Researcher: The target is a bacterial DUF6883 domain-containing protein: MRLPHGDQAIVEMVKLQEYCLSPTHPRGRHKARVFAAVLGITADNAEILRDALLRAALAGDAILTSQDAFGQRYVIDFQMQGPRGTAIVRSAWIVRTGEHIPRLTSCYVR

The starting design is an 83-residue minibinder: SEEAIIAERTRLLEPRIARAKAAVERKLEEMRAAGGPEMNTILELFLNLDQIEDNVKHGLGPHGPELLRQLDRLFRAVDRAAN

The predicted pose of the binder on its target:
Amino acid sequence: MRLPHGDQAIVEMVKLQEYCLSPTHPRGRHKARVFAAVLGITADNAEILRDALLRAALAGDAILTSQDAFGQRYVIDFQMQGPRGTAIVRSAWIVRTGEHIPRLTSCYVR
Amino acid sequence: SEEAIIAERTRLLEPRIARAKAAVERKLEEMRAAGGPEMNTILELFLNLDQIEDNVKHGLGPHGPELLRQLDRLFRAVDRAAN
């Protein structure tokens, strides 16, 4: 299925640069190492990942993983190219209760 | 108000969230020490933790018991994780 309102999806650069691509975050550094090694993506070129995430939100195949009092959560797995290679990225999204716009909550290289 | 509700549950759940973070990080260290290839498993645990934190910080309404159930499920998933 398509992510609801995927053309309006929000991907915060801070989430990417300070968590998913952060070499110093206690948990995020393990994601960041793989992004760098496999795709060549770091906090310094995070826009490559942000643009790919936005394309995935627009056109990717979204799977509803939960629906509860907090909203609807979706996963989109998508293939992308980076400077060092190609990989499948798993991205997690939420449409919060009372809102209509999906927001990225996390991502990592599968 | 919604801000007051969110602030109160955040304070009440903070110690349990901190324990969940520590448990996931310890599991990662155990898997690496054993030489296990289960990085995808630990990344799924990180994803679950991220979702729970988002619920705590941004979810409308009190929902404390549901958040505790989500944390309890995460702890069980950490315990079940294997090499």

Where do they meet?

Modeller: The binder's second helix lies across target helices bearing Tyr19, His30 and Lys31, and strands bearing Arg73, Arg90, Arg96 and Tyr108. Target loops add Arg27 and Phe70, so the site mixes positive charge with aromatic surfaces. All structures and outcomes here are computed, not measured.

Researcher: The first design puts phenylalanine in place of Leu43, lysine in place of Ile52 and threonine in place of Asn55. Leu43 touches target Lys31 and Tyr108, Ile52 has no steady partner, and Asn55 meets target Phe70 and Arg73. Would the complex be more or less stable?

Modeller: Far more stable, as predicted, making this the current lead. Phe43 adds target His30 and Val34, Thr55 keeps the old contacts, and Lys52 stays unengaged. The binder shifts, bringing its Arg9, Leu12 and Leu13 onto target Phe70. Burying that ring may help, but no single replacement can be credited.

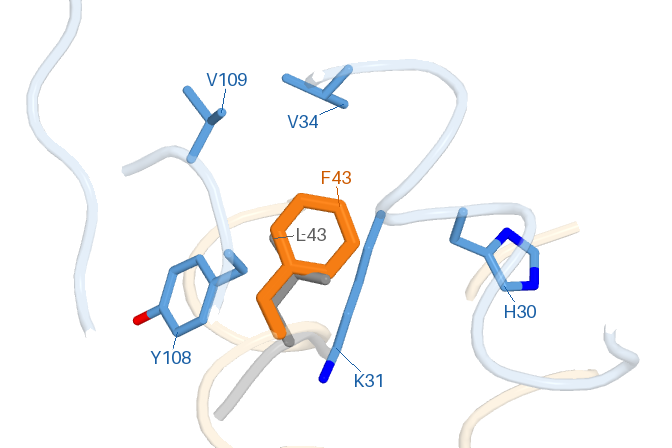
Phenylalanine (orange) in place of Leu43 (gray), with target His30, Lys31, Val34 and Tyr108 (blue). Dashes in these pictures mark polar contacts in a single prediction; a bond that most other predictions lack is treated as absent in the text.

Researcher: Take phenylalanine in place of Leu13, isoleucine in place of Met39 and threonine in place of Asn83. Leu13 rests on target Phe70, Met39 grazes target His30 and Arg33, and Asn83 hydrogen-bonds to target Arg29. Is this a worse binder than the current lead?

Modeller: Yes, it is predicted to bind far worse. Binder positions 12 and 13 leave Phe70, and the Arg29 bond disappears. Either loss could matter.

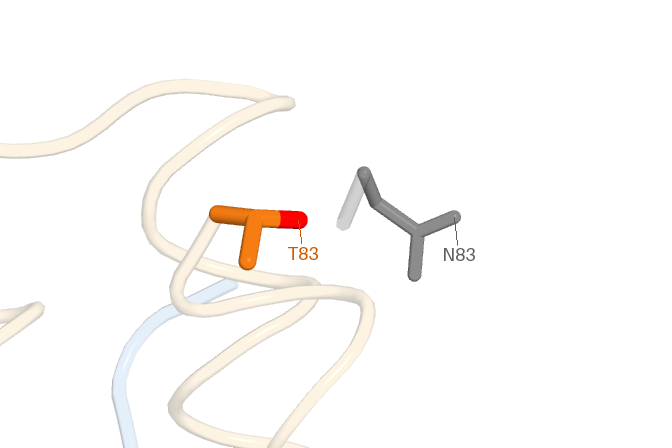
Threonine in place of Asn83, with the old binder laid onto the new pose and no target residue near enough to draw.

Researcher: Should leucine in place of Phe43 and asparagine in place of Thr55 go into affinity maturation? Phe43 covers target His30, Lys31, Val34 and Tyr108, while Thr55 touches target Phe70 and hydrogen-bonds to Arg73.

Modeller: No; they seem to undermine predicted binding severely, and no reliable pose emerges. Only Lys52 now differs from the start, so it seems insufficient to explain the earlier gain.

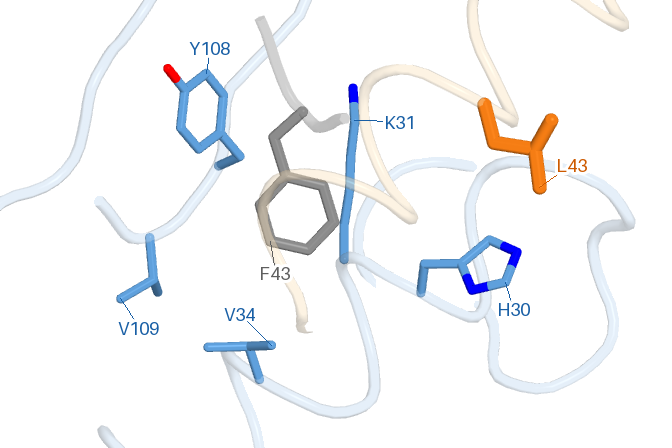
Leucine in place of Phe43, laid onto the earlier pose beside target His30, Lys31, Val34 and Tyr108.

Researcher: Would arginine in place of Met39, with leucine in place of Phe43, be preferred over the current lead? Both old residues reach target His30, and Met39 also brushes target Arg33.

Modeller: No, the current lead is expected to bind far better. The variant's placement is uncertain. Extra positive charge near this basic surface may be unwelcome, but its effect is not isolated.

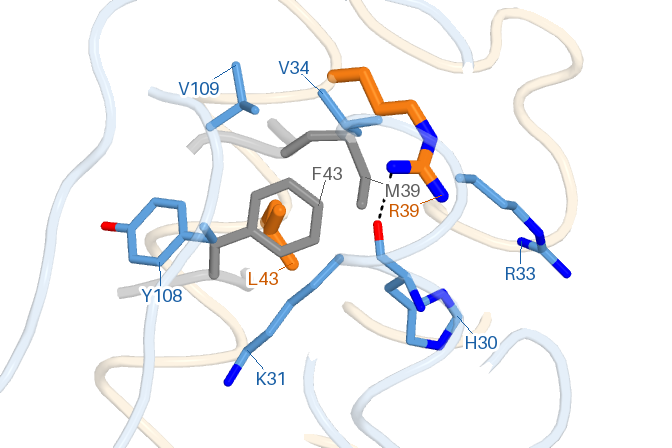
Leucine in place of Phe43 and arginine in place of Met39, with target His30, Lys31, Arg33 and Tyr108.

Researcher: Is binding lower or higher with aspartate in place of Asn40 and serine in place of Asp54? Asn40 skims target Tyr108, Val109 and Arg110; Asp54 forms a salt bridge with target Arg96 and touches Thr105.

Modeller: Much lower in the prediction, with no dependable pose. A short, neutral serine cannot supply that salt bridge, which is a plausible cause, though Asp40 may contribute.

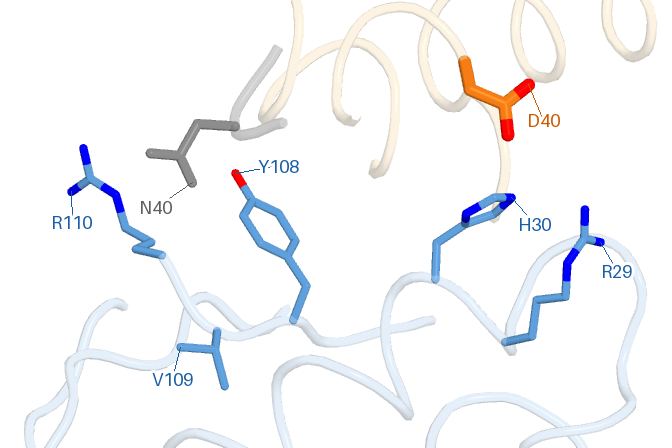
Aspartate in place of Asn40, overlaid on the earlier pose near target Tyr108, Val109 and Arg110.

Researcher: Consider lysine in place of Gln51 and leucine in place of Phe75. Gln51 hydrogen-bonds to target Thr105 and the Trp93 backbone, and Phe75 lies against target Arg27. Does the binder hold on as well as before?

Modeller: No, its modelled hold is much weaker, and its position is unresolved. Lysine cannot accept hydrogen bonds as glutamine does and would bring positive charge near target Arg73. Leucine also offers Arg27 no aromatic face. Both could hurt.

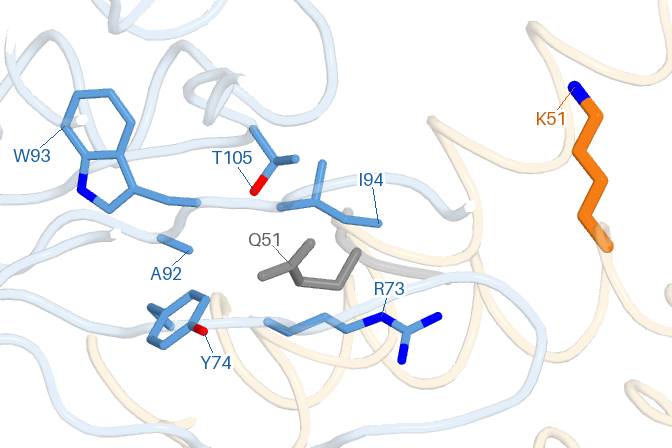
Lysine in place of Gln51, laid onto the earlier pose among target Arg73, Ala92, Trp93 and Thr105.

Researcher: Suppose the binder has leucine in place of Phe43 and phenylalanine in place of Gly59. Phe43 covers the target patch around Val34, while Gly59 scarcely reaches target Phe70. Would the complex be more or less stable?

Modeller: More stable, by prediction, and this becomes the current lead, retaining Lys52 and Thr55. Leu43 gives up Val34, but Phe59 settles against target Phe70 and Arg96, and binder Asp72 gains a salt bridge to target Arg27. The new ring plausibly fills space that glycine leaves empty, although the replacements are not separated.

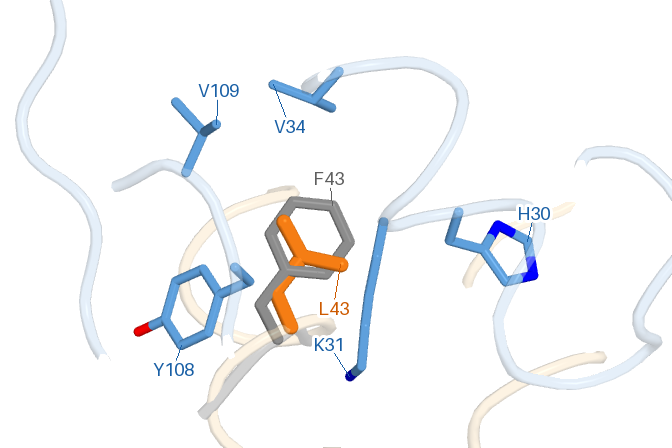
Leucine in place of Phe43, with target His30, Lys31, Val34 and Tyr108.

Researcher: Is the binder worse with asparagine in place of Ala23, isoleucine in place of Leu28 and aspartate in place of Glu53? Only Glu53 has a steady target contact, a salt bridge to Arg27.

Modeller: Yes, computed binding is far worse, with no trustworthy arrangement. Aspartate may fall short of Arg27, and all three newcomers favor helices less than the residues they replace.

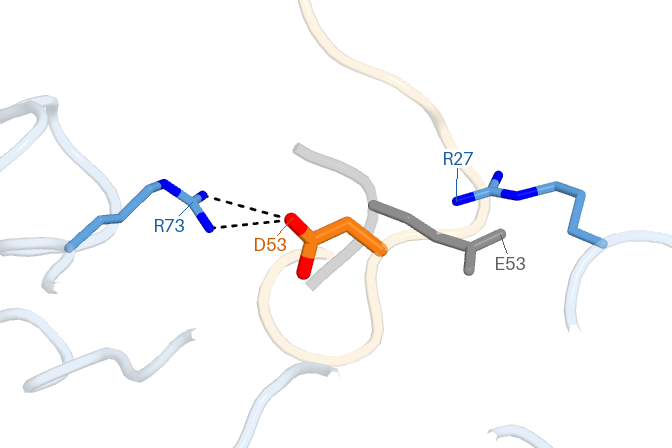
Aspartate in place of Glu53, with target Arg27 and Arg73.

Researcher: Should maturation include arginine in place of Glu14, arginine in place of Met39 and aspartate in place of Glu44? Glu14 has no lasting target contact, Met39 grazes target Arg33, and Glu44 pairs with target Arg90 and hydrogen-bonds to Tyr108.

Modeller: No; they seem to cut predicted binding sharply. The contacts cannot be read reliably, but a more positive binder may suit this arginine-rich site poorly.

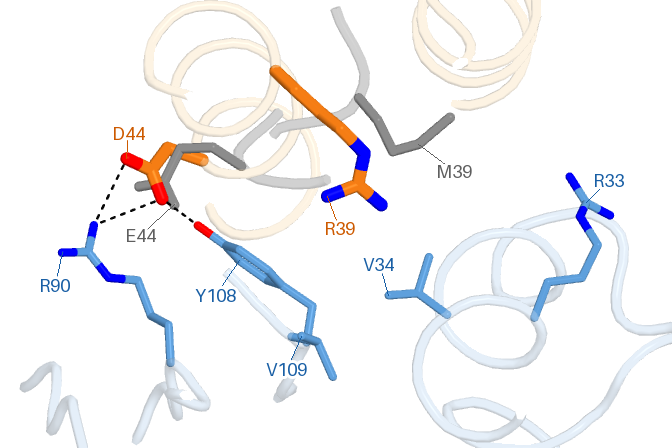
Aspartate in place of Glu44 and arginine in place of Met39, with target Arg33, Arg90 and Tyr108.

Researcher: What about just arginine in place of Met39, beside target Arg33, and aspartate in place of Glu44, the partner of target Arg90 and Tyr108? Would that design be preferred?

Modeller: No, the current lead is modelled to bind far better. Asp44 keeps those partners, and Arg39 hydrogen-bonds to target His30 and the Val109 backbone. However, the binder shifts, and its Arg9, Leu12 and Leu13 leave target Phe70. That lost packing may outweigh the new bonds.

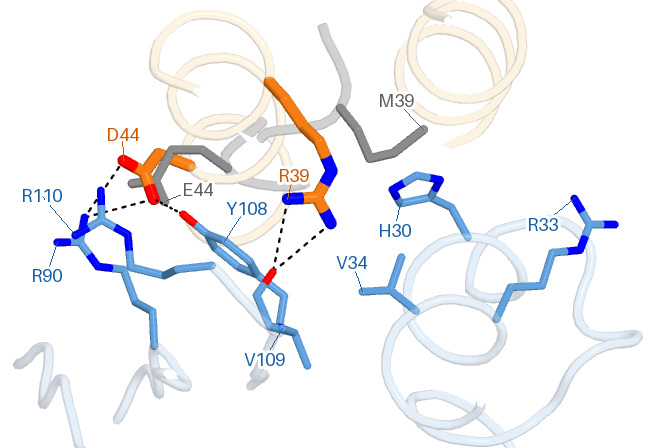
Aspartate in place of Glu44 and arginine in place of Met39, with target His30, Arg90, Tyr108 and Val109.

Researcher: Take alanine in place of Leu43, phenylalanine in place of Leu47 and asparagine in place of Asp54. On the target, Leu43 touches His30, Lys31 and Tyr108, Leu47 touches Arg90, Ala92 and Tyr108, and Asp54 pairs with Arg96. Is binding lower or higher?

Modeller: Far lower, as computed, and no clear pose forms. Alanine may leave a gap, phenylalanine may crowd the strands, and asparagine lacks the charge for a salt bridge.

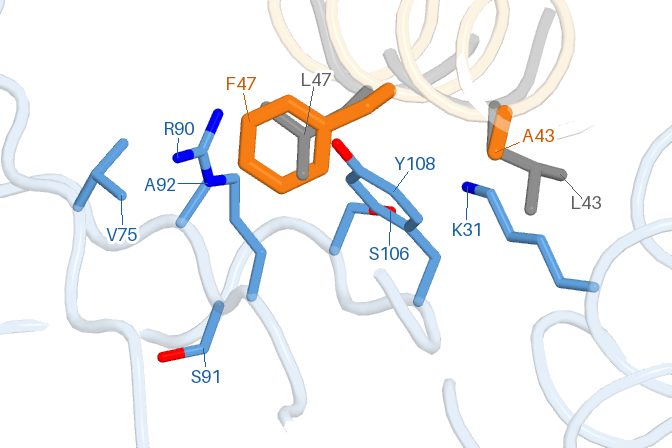
Phenylalanine in place of Leu47 and alanine in place of Leu43, with target Lys31, Arg90, Ala92 and Tyr108.

Researcher: With isoleucine in place of Leu28, which has no steady target partner, and aspartate in place of Glu44, which engages target Arg90 and Tyr108, does the binder hold on as well?

Modeller: No, it is expected to hold far less well, and its placement is doubtful. Each design with Asp44 fares badly, suggesting that glutamate's reach matters, but that replacement never appears alone.

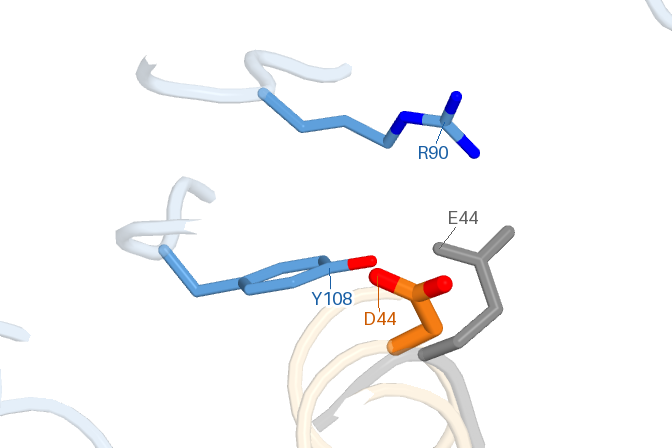
Aspartate in place of Glu44, overlaid on the earlier pose beside target Arg90 and Tyr108.

Researcher: Consider phenylalanine in place of Leu43, alanine in place of Gln51 and isoleucine in place of Phe59. On the target, Leu43 meets His30, Lys31 and Tyr108, Gln51 bonds to Trp93 and Thr105, and Phe59 spans Phe70 and Arg96. Is the complex more or less stable?

Modeller: Less stable, in the prediction. Phe43 adds target Val34, but Ala51 loses glutamine's bonds and contacts only target Arg73. Ile59 misses Arg96, and binder Asp72 loses its salt bridge. These losses probably outweigh the added packing.

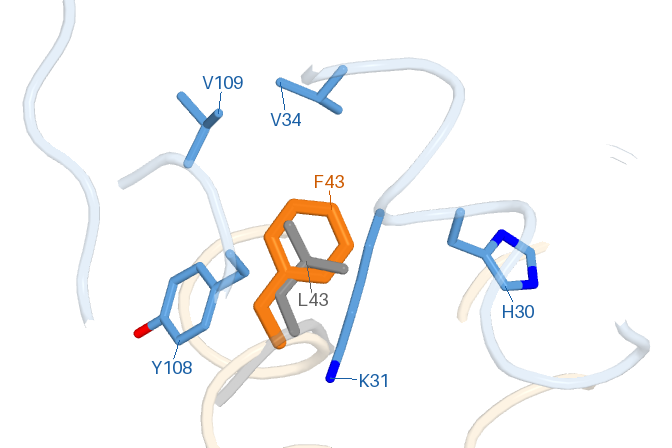
Phenylalanine in place of Leu43, with target His30, Lys31, Val34 and Tyr108.

Researcher: Is the binder worse with phenylalanine in place of Arg9 and tryptophan in place of His58? Arg9 leans on target Phe70, and His58 touches and hydrogen-bonds to target Arg96.

Modeller: Yes, predicted binding is far worse. Without a credible pose, contacts cannot explain it, though tryptophan may be too bulky to reproduce histidine's bond.

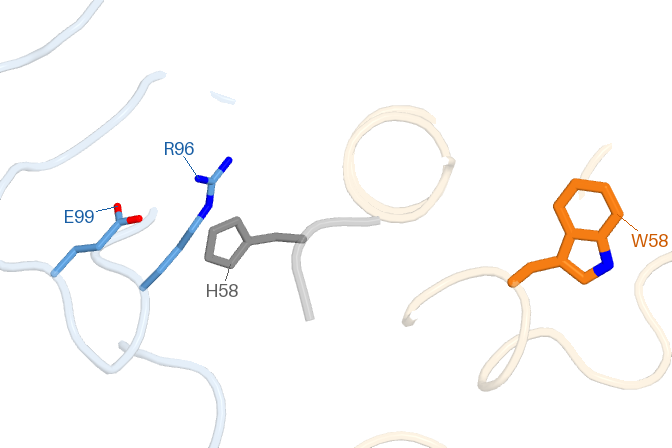
Tryptophan in place of His58, laid onto the earlier pose near target Arg96 and Glu99.

Researcher: Should tyrosine in place of Leu43, tyrosine in place of Asp50 and asparagine in place of Thr55 go into maturation? Leu43 and Asp50 both meet target Lys31, Asp50 also hydrogen-bonds to target Tyr19 and Ser106, and Thr55 meets target Phe70 and Arg73.

Modeller: No; they seem to weaken modelled binding greatly, leaving the pose unsettled. A large, neutral Tyr50 would probably disrupt aspartate's polar network, though the other replacements may share responsibility.

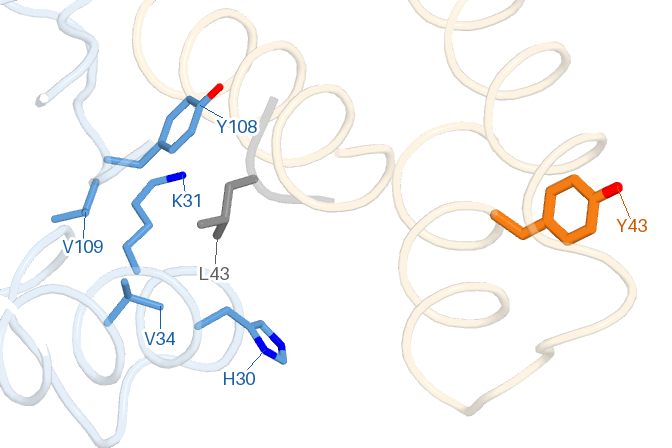
Tyrosine in place of Leu43, overlaid on the earlier pose with target His30, Lys31, Val34 and Tyr108.

Researcher: Would tyrosine in place of Phe59 and arginine in place of Ala82 be preferred? Phe59 lies against target Phe70 and Arg96, while Ala82 just brushes target His30.

Modeller: No, the current lead is predicted to bind better. Tyr59 stays on Phe70 and hydrogen-bonds to its backbone, but loses Arg96. Arg82 bonds to His30 yet sits near target Arg29 and Arg33, while binder Leu43 leaves target His30 and Lys31. Repulsion and lost packing may cost more than the bonds return.

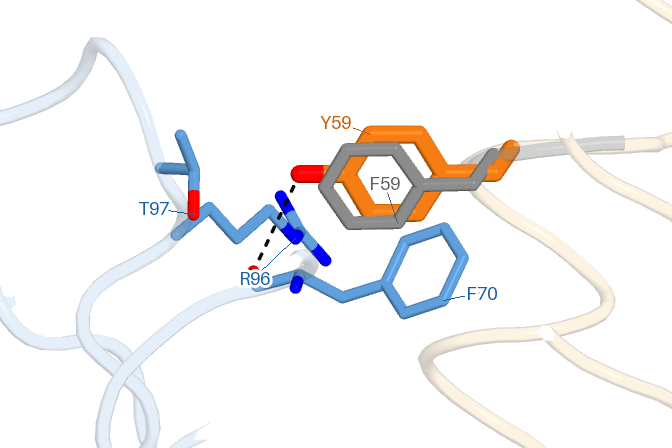
Tyrosine in place of Phe59, with target Phe70, Arg96 and Thr97.

Researcher: Is binding lower or higher with lysine in place of Leu12 and phenylalanine in place of Leu43? Leu12 touches target Phe70, and Leu43 touches target His30, Lys31 and Tyr108.

Modeller: Neither; computed binding is essentially the same, so the current lead stays. Lys12 still rests on Phe70, presumably through its hydrocarbon stem. Phe43 adds target Val34, with no net gain for the pair.

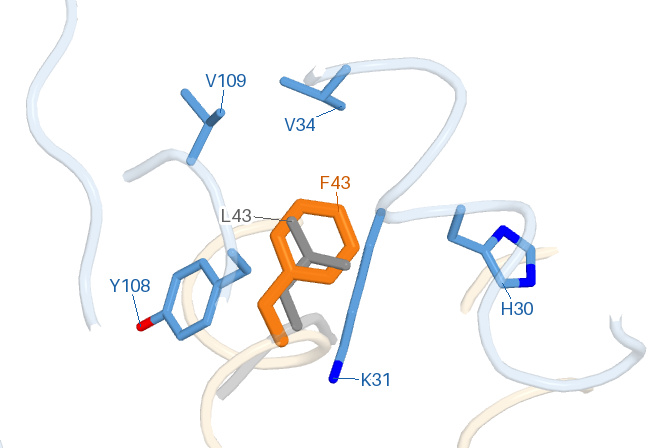
Phenylalanine in place of Leu43, beside target His30, Lys31, Val34 and Tyr108.

Researcher: Which design is best overall?

Modeller: The one with lysine in place of Ile52, threonine in place of Asn55 and phenylalanine in place of Gly59. It is predicted to bind far better than the start, with a confidently modelled interface. Its sequence is: SEEAIIAERTRLLEPRIARAKAAVERKLEEMRAAGGPEMNTILELFLNLDQKEDTVKHFLGPHGPELLRQLDRLFRAVDRAAN

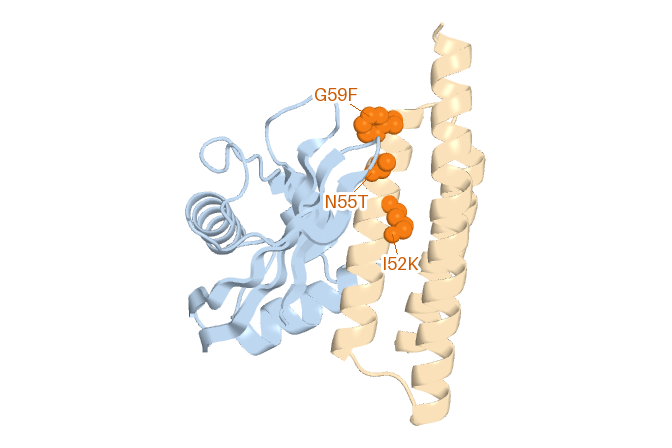
The final complex, with the target pale blue, the binder pale orange and side chains that differ from the start as orange spheres.

Researcher: What does this target want from a binder?

Modeller: The predictions favor acidic side chains facing its positive ones: binder Glu44 at target Arg90, Asp50 at Lys31, Asp54 at Arg96, Glu53 and Asp72 at Arg27, and Asp79 at Arg29. They also favor hydrogen bonds from binder Gln51, Thr55 and His58.

For packing, they favor surrounding target Phe70 with binder Arg9, Leu12, Leu13 and Phe59, whose ring also reaches target Arg96. Binder Leu47 covers the strands, and aromatic Phe46 and Phe75 lie against target Arg27. Binder position 43 accommodates leucine or phenylalanine, and lysine at 12 is tolerated alongside the latter.

They disfavor designs that shorten or neutralize the interface acids, add positive charge beside target arginines, or put larger rings at binder positions 47, 50 or 58. Because the replacements come in groups, each of these single-position preferences remains an inference.